Nonpolar side chains on a shallow protein surface offer a binder little shelter from water, and any polar group buried alongside them needs a new partner. The site here posed that problem, combining helical faces, a glycine-containing loop and several charged residues. It belonged to NACHT, LRR and PYD domains-containing protein 1b allele 3-like isoform X1, from Salvelinus sp. IW2-2015. All structures and outcomes below are model predictions, untested by experiment.

Target sequence: MTSEQVTAKIKVPLRNNRKDEKKKKKKKQRKRAKDVLADAVFVDKHMSTIIKRAAMVMAIADDLLGEDMIQDETYSDIEAAETSAKKMRVLYKALRSGGPMIKSAFYTALQTNEPNLVKDLASP

Starting 65-residue minibinder: QPGANWTKADADVVYDIYMDDDVLNLSRDEKAYLVRSYGILVPVDPRFHEPKVRRHYREIKRQLQ

Modelled complex:
């Protein structure tokens, strides 16, 4: 087995996979997977406090709708709920049925619309 | 198991964590999240590629395609 054959065999599959992932990344920059996971953990950990304290719920829902993270039906259900806490319970129902991506988008929307709440929850 | 509204992007997050060095740097809460949400044993050392982790990821991707 020659050095060239071994190198080409090993490098070609790895390089092709990296090029494919870079093409996907070129269209849209993504958070790192570990950061997405950390966001999801935060959102689950602080659910009770976020439900009680978040006030800018429709602004958060607007952000999620604009990123295609929630469906129109879910957005309408959030809008129809009578209080901020009830709106947040509808939103968290959608979060629980989803994976880490919707939870990370919600974390970003929280940072944008409720920065002091996020800051308070992240502090010791 | 994964929630009803999981997408390919969600499966890719889990895949990237297990196929990257980040699996060695997971916090206790992050490990618990993966076990609770995905039913996966999180390996302590990525050199121990667990067949059930790779099978679980492959199953998720298949269901989302």
């Amino acid at each position: 087995m020659t050095s060239e054959q071994v190198t080409a065999k090993i490098k070609v599959p790895l390089r092709n996979n990296r090029k494919d992932e870079k093409k996907k990344k070129k269209k849209k920059q993504r958070k790192r997977a570990k950061d997405v996971l950390a966001d999801a953990v935060f959102v689950d950990k602080h659910m009770s406090t976020i439900i009680k304290r978040a006030a800018m719920v429709m602004a958060i829902a607007d952000d999620l709708l604009g990123e295609d993270m929630i469906q129109d039906e879910t957005y309408s259900d959030i809008e129809a709920a009578e209080t901020s806490a009830k709106k947040m319970r509808v939103l968290y129902k959608a979060l629980r049925s989803g994976g880490p991506m919707i939870k990370s988008a919600f974390y970003t929307a929280l940072q944008t619309n409720e920065p002091n709440l996020v800051k308070d929850l992240a502090s010791p | 198991q994964p929630g009803a509204n999981w997408t390919k992007a969600d499966a890719d997050v889990v895949y990237d964590i297990y196929m990257d060095d980040d699996v060695l740097n997971l916090s206790r809460d992050e490990k618990a999240y993966l076990v609770r949400s995905y039913g996966i044993l999180v390996p302590v050392d990525p050199r121990f590629h667990e067949p059930k982790v790779r099978r679980h990821y492959r199953e998720i991707k298949r269901q989302l395609q």

The starting design served as the current lead, and the first candidate carried Asp10→Asn + Glu30→Asp. Asp10, in the binder's first helix, lay against target Gly99, Pro100 and Met101 and hydrogen-bonded to the Met101 backbone. Glu30, in its third helix, touched target Leu37 and Val41 and formed a salt bridge with Lys34. The pair ranked far worse, with no reliable pose. Lost charge at one position or lost reach at the other could have been responsible.

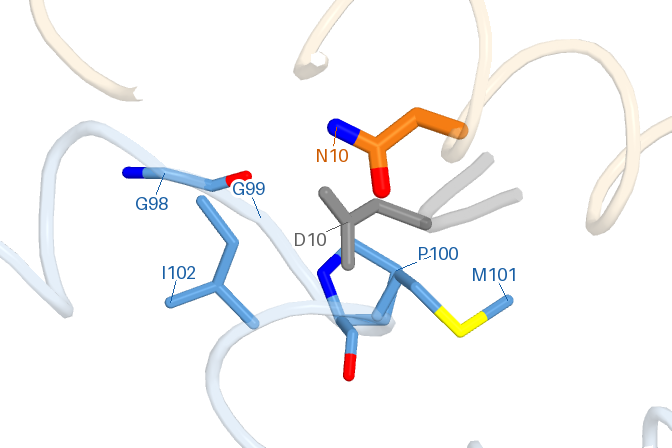
Asp10→Asn near target Gly99, Pro100 and Met101, with the old side chain gray, the new one orange and target residues blue. Each close-up shows one of several predicted models, with close polar atoms joined by dashes; a bond that most other predictions lack is treated as absent in the text.

Tyr38→His changed a third-helix residue that only grazed target Pro100. This was predicted to destabilize the complex severely, and no dependable arrangement emerged. So faint a contact did not explain the loss.

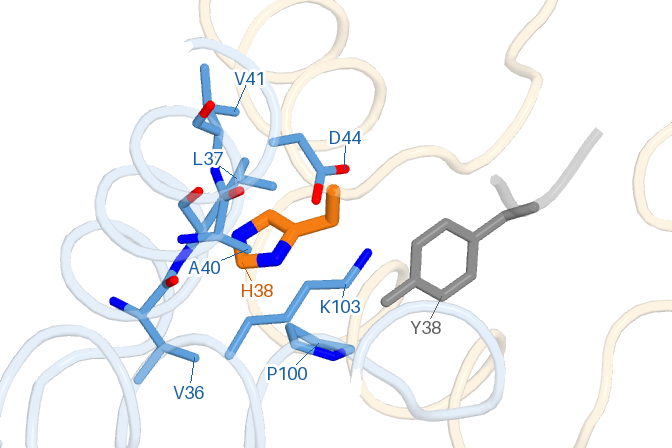
Tyr38→His laid onto the earlier pose, near target Leu37, Pro100 and Lys103.

In Leu34→Ile, the original binder leucine rested against target Leu37. Affinity was expected to fall sharply, and the binder could not be placed with confidence. Isoleucine is equally nonpolar but branches closer to the backbone, which may have spoiled the fit or the helix.

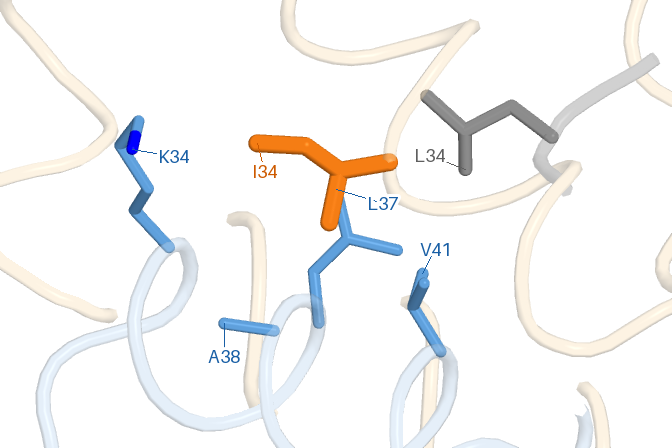
Leu34→Ile laid onto the earlier pose, near target Leu37 and Val41.

Next came Tyr33→Asp, at a binder ring spanning target Leu37, Ala40, Val41 and Asp44. The candidate ranked much worse and had no settled pose. Aspartate probably left the nonpolar patch uncovered while bringing like charge near Asp44.

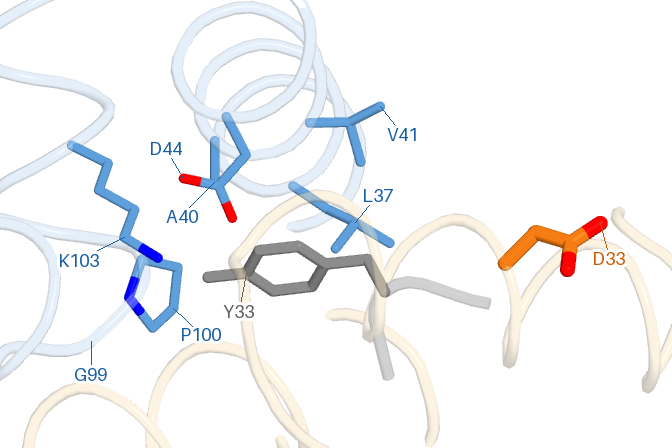
Tyr33→Asp laid onto the earlier pose, near target Leu37, Ala40, Val41 and Asp44.

Asp10→Glu + Leu34→Ala altered the binder's contacts with the target's Met101 backbone and Leu37, respectively. Strong destabilization was predicted, leaving the geometry uncertain. A longer acid might have overshot its hydrogen bond, or alanine might have left a gap.

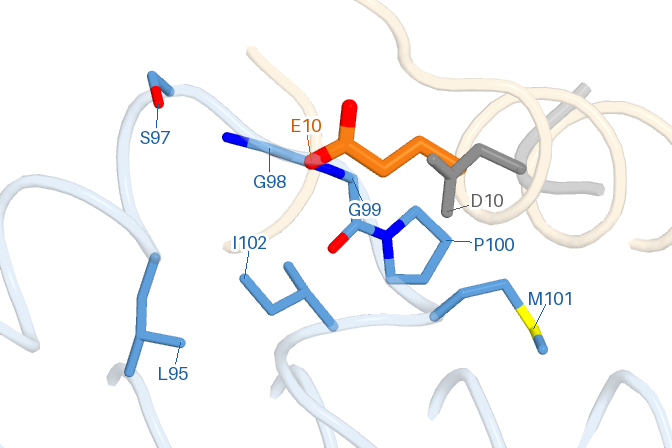
Asp10→Glu laid onto the earlier pose, near target Gly99, Pro100 and Met101.

Glu30→Asp was then tried alone, shortening the side chain that met target Lys34, Leu37 and Val41. It was expected to reduce affinity. In a shifted pose, Asp30 merely brushed Val41 and the salt bridge was gone; binder Leu26 gained contact with target Leu37, while binder Asp22 no longer lay against Lys34. Keeping the charge apparently could not compensate for lost reach. The steeper fall in the first candidate suggested that Asn10 had added harm there.

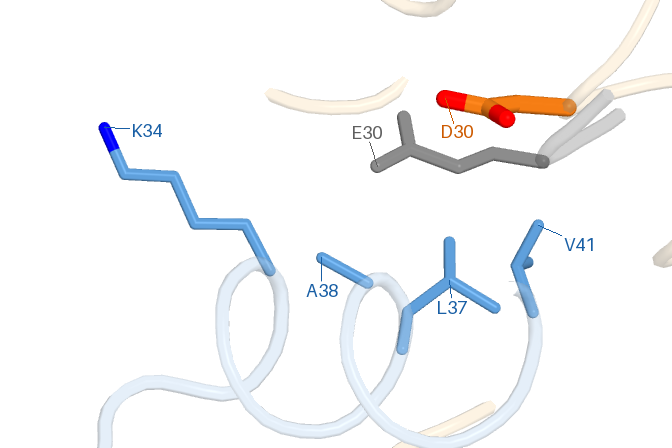
Glu30→Asp near target Lys34, Leu37 and Val41.

Ala4→Leu + Val13→Phe enlarged two binder residues. Ala4, in the opening loop, made a backbone-to-backbone hydrogen bond with target Ser97, while first-helix Val13 nestled among target Ala33, Val36, Pro100 and Met101. The result ranked far worse, without a trustworthy pose. Crowding by phenylalanine was plausible, although the leucine could not be ruled out.

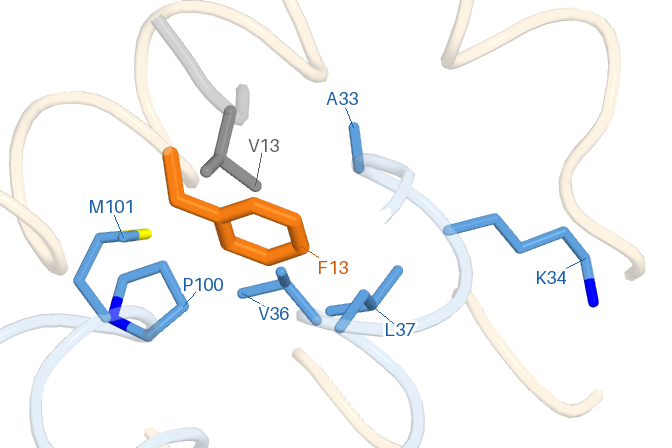
Val13→Phe laid onto the earlier pose, near target Ala33, Val36, Pro100 and Met101.

Trp6→Glu replaced a binder loop residue that covered target Gly98, Gly99 and Pro100 and hydrogen-bonded to the Gly98 backbone. It was predicted to stabilize the complex and became the current lead. Glu6 only skimmed that stretch, but the pose shifted and binder Asn5 settled against target Ser97. Repositioning may have helped, though the contacts gave no clear explanation.

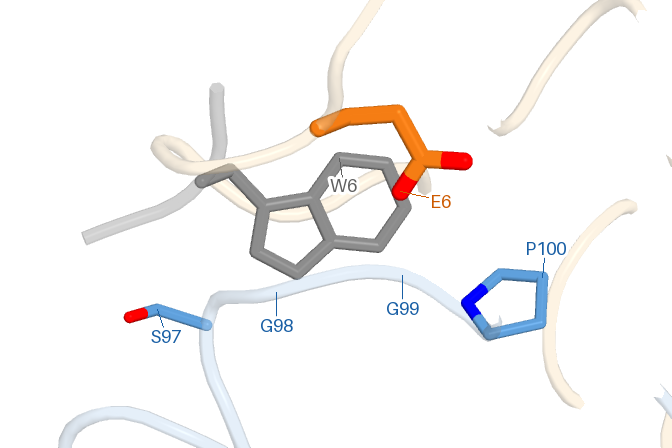
Trp6→Glu near target Ser97, Gly98, Gly99 and Pro100.

On this background, Glu30→Lys reversed a binder charge that paired with target Lys34 and lay beside Leu37. A large reduction in affinity was expected, and no convincing pose was found. Repulsion between the lysines was a likely contributor.

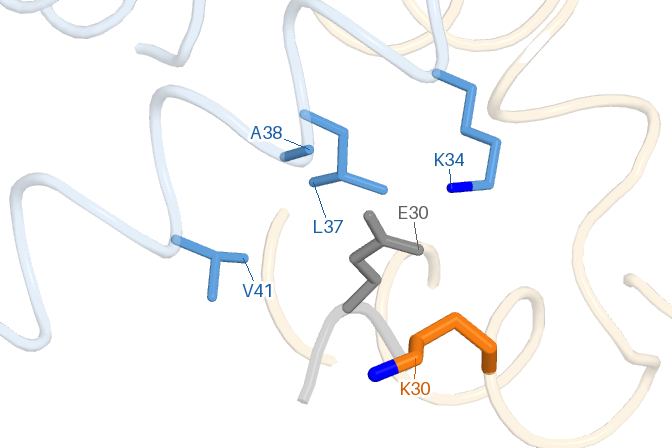
Glu30→Lys laid onto the earlier pose, near target Lys34 and Leu37.

Another candidate combined Asp10→Ser + Tyr33→Trp. Binder Asp10 still held the target's Met101 backbone, and Tyr33 covered target Leu37, Ala40 and Val41 while hydrogen-bonding to Lys103. It ranked far below the current lead, with its placement unresolved. Serine lacked the carboxylate and tryptophan was bulkier and lacked the hydroxyl, so either could have mattered.

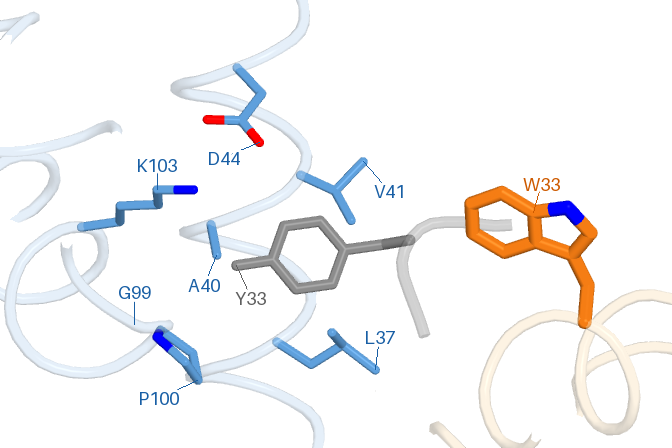
Tyr33→Trp laid onto the earlier pose, near target Leu37, Val41 and Lys103.

With Tyr38→Asp, the binder residue replaced had only glancing contact with target Gly99 and Pro100. The complex was predicted to be greatly destabilized, and no firm pose resulted. Since histidine had also fared badly, tyrosine perhaps supported the binder's own fold.

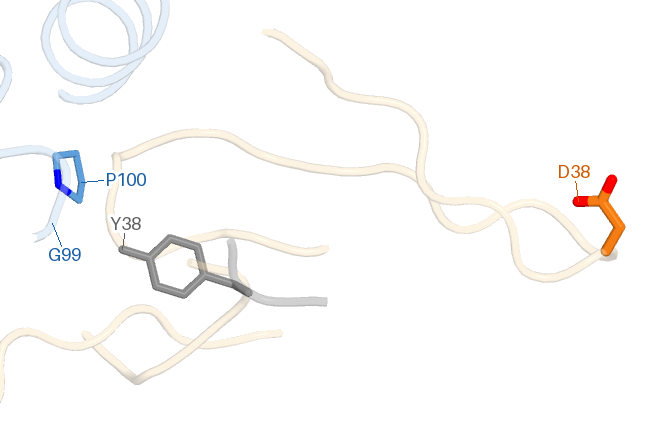
Tyr38→Asp laid onto the earlier pose, near target Gly99 and Pro100.

Ala9→Gly + Ser37→Ala trimmed two helical binder residues. Ala9 leaned on target Met101, whereas Ser37 had no consistent target contact. Together they were expected to enhance affinity greatly, and this candidate became the current lead. Gly9 scarcely reached Met101, and Ala37 made no lasting contact. As the pose shifted, binder Tyr33 gained target Pro100, and Asn5 lost its hydrogen bonds and packing with Ser97. Glycine may have allowed closer seating, or alanine may have steadied the third helix; neither was tested alone.

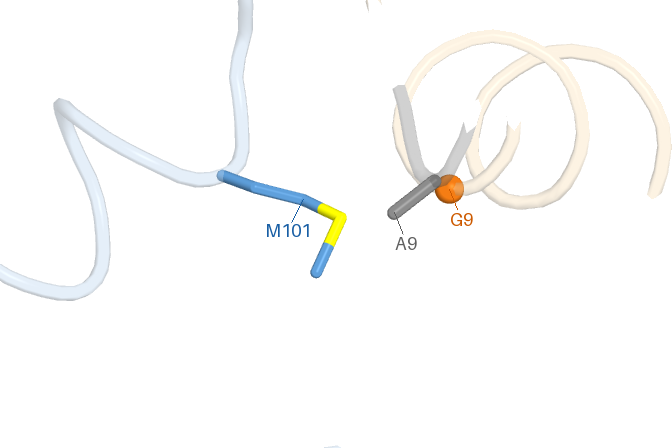
Ala9→Gly beside target Met101.

Gln1→Asp + Ile17→Glu followed. The binder's terminal Gln1 hardly touched target Gln71, while first-helix Ile17 sat against target Ala33 and Leu37. This candidate ranked much worse and yielded no credible pose. Charge on a nonpolar patch seemed the likelier cause, though the replacements were not separated.

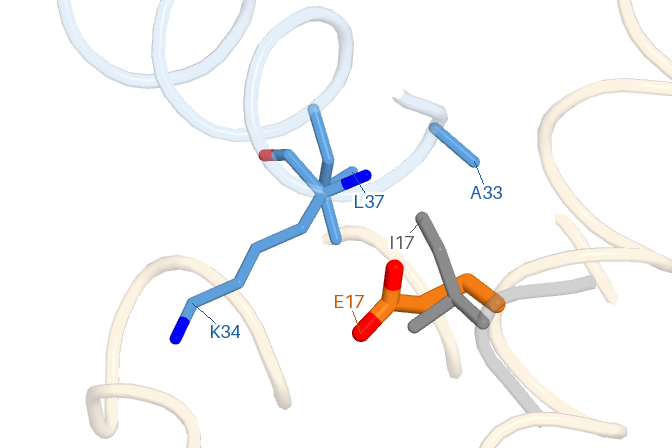
Ile17→Glu near target Ala33, Lys34 and Leu37.

Glu30→Trp addressed a binder residue now resting on target Leu37 and Val41, without its salt bridge. Predicted affinity dropped steeply, and the pose was indeterminate. Taken with aspartate and lysine, this suggested that the position suited glutamate's combination of length, slimness and charge.

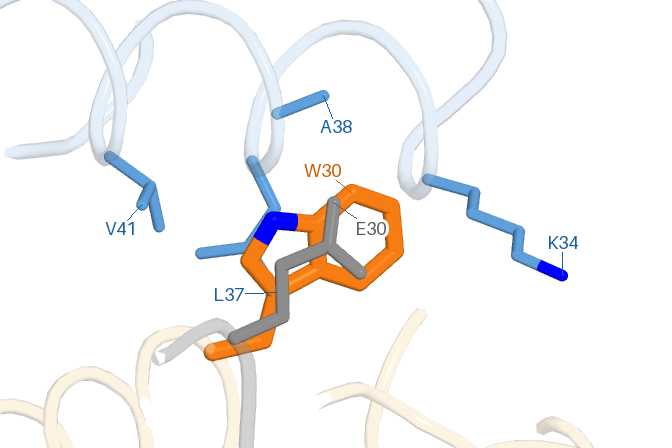
Glu30→Trp near target Lys34, Leu37 and Val41.

Pro2→Ser changed a binder loop residue in fleeting contact with target Gln71. The ranking was essentially unchanged, and the current lead was kept. Ser2 found no steady partner, consistent with a tip that contributed little.

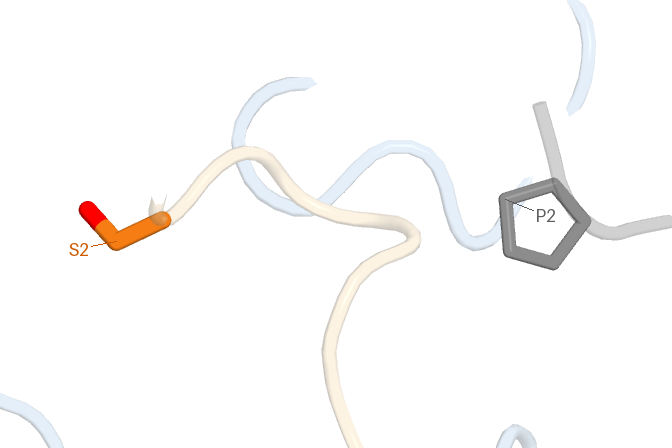
Pro2→Ser with the old binder laid onto the new pose and no target residue close enough to draw.

In Thr7→Ile + Asp10→Phe, the binder's loop threonine had no regular target contact, while Asp10 retained its hold on target Gly99, Pro100 and Met101. The pair was predicted to destabilize the complex greatly. Ile7 stayed clear of the target, and Phe10 lay only against Pro100. The pose moved, with binder Val13 gaining Pro100 and Tyr33 losing it. The missing hydrogen bond to Met101 was a plausible cause, though Ile7 might have contributed.

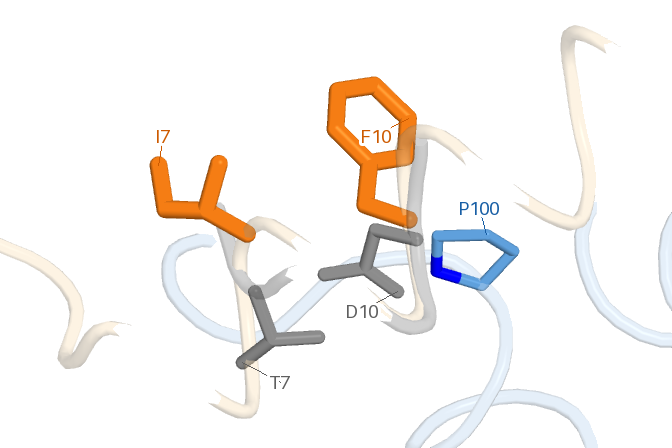
Thr7→Ile + Asp10→Phe near target Pro100, with the old binder laid onto the new pose.

Glu6→Trp restored the original binder residue where glutamate by now had no stable target contact. It ranked better and became the current lead. Trp6 again covered target Gly98, Gly99 and Pro100 and hydrogen-bonded to the Gly98 backbone, while binder Asn5 recovered its hydrogen bonds to Ser97. Glycines leave backbone exposed for a flat ring to lie on. Because the opposite replacement had helped earlier, tryptophan's value apparently depended on the pose that came with Gly9 and Ala37.

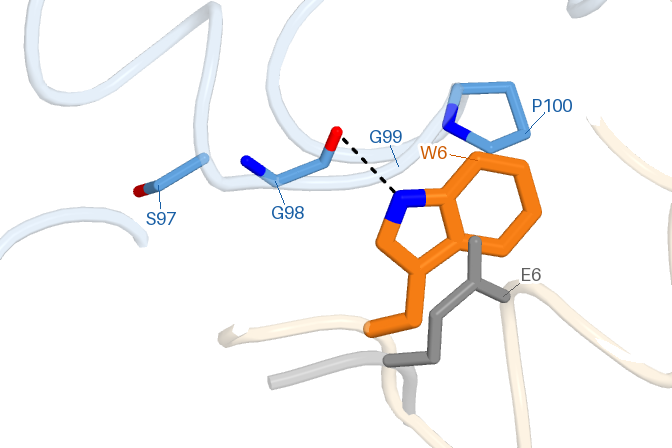
Glu6→Trp near target Ser97, Gly98, Gly99 and Pro100.

That candidate was the best overall. It differed from the start only by Ala9→Gly + Ser37→Ala, ranked far better, and had a confidently predicted interface.

Final sequence: QPGANWTKGDADVVYDIYMDDDVLNLSRDEKAYLVRAYGILVPVDPRFHEPKVRRHYREIKRQLQ

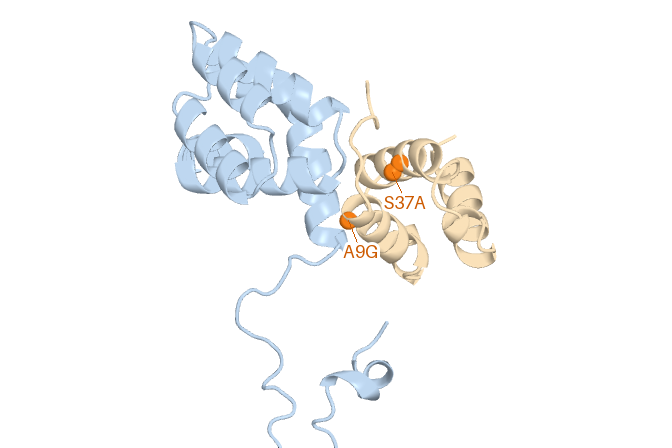
The final complex, with the target pale blue, the binder pale orange and side chains that differ from the start as orange spheres.

The predictions favored a binder that engaged two neighboring target regions. Along target Ser97 to Met101, binder Ala4 and Asn5 supplied hydrogen bonds, Trp6 added a flat ring, and Asp10 offered a short acid to the Met101 backbone. Every candidate replacing Asp10 ranked far worse, although each carried a second replacement. Across target Ala33 to Val41, the favored residues were compact Val13, nonpolar Ile17 and Leu34, aromatic Tyr33 and long, acidic Glu30.

Away from the main contacts, the predictions favored keeping binder Tyr38 and pairing Gly9 with Ala37, a background on which tryptophan outranked glutamate at position 6. They argued against charge at binder positions 17 and 33 and extra bulk at 13, with firm single-replacement evidence among these only at 33. They also disfavored seemingly mild swaps such as Leu34→Ile and Glu30→Asp, suggesting that this surface required matching shape as well as matching chemistry.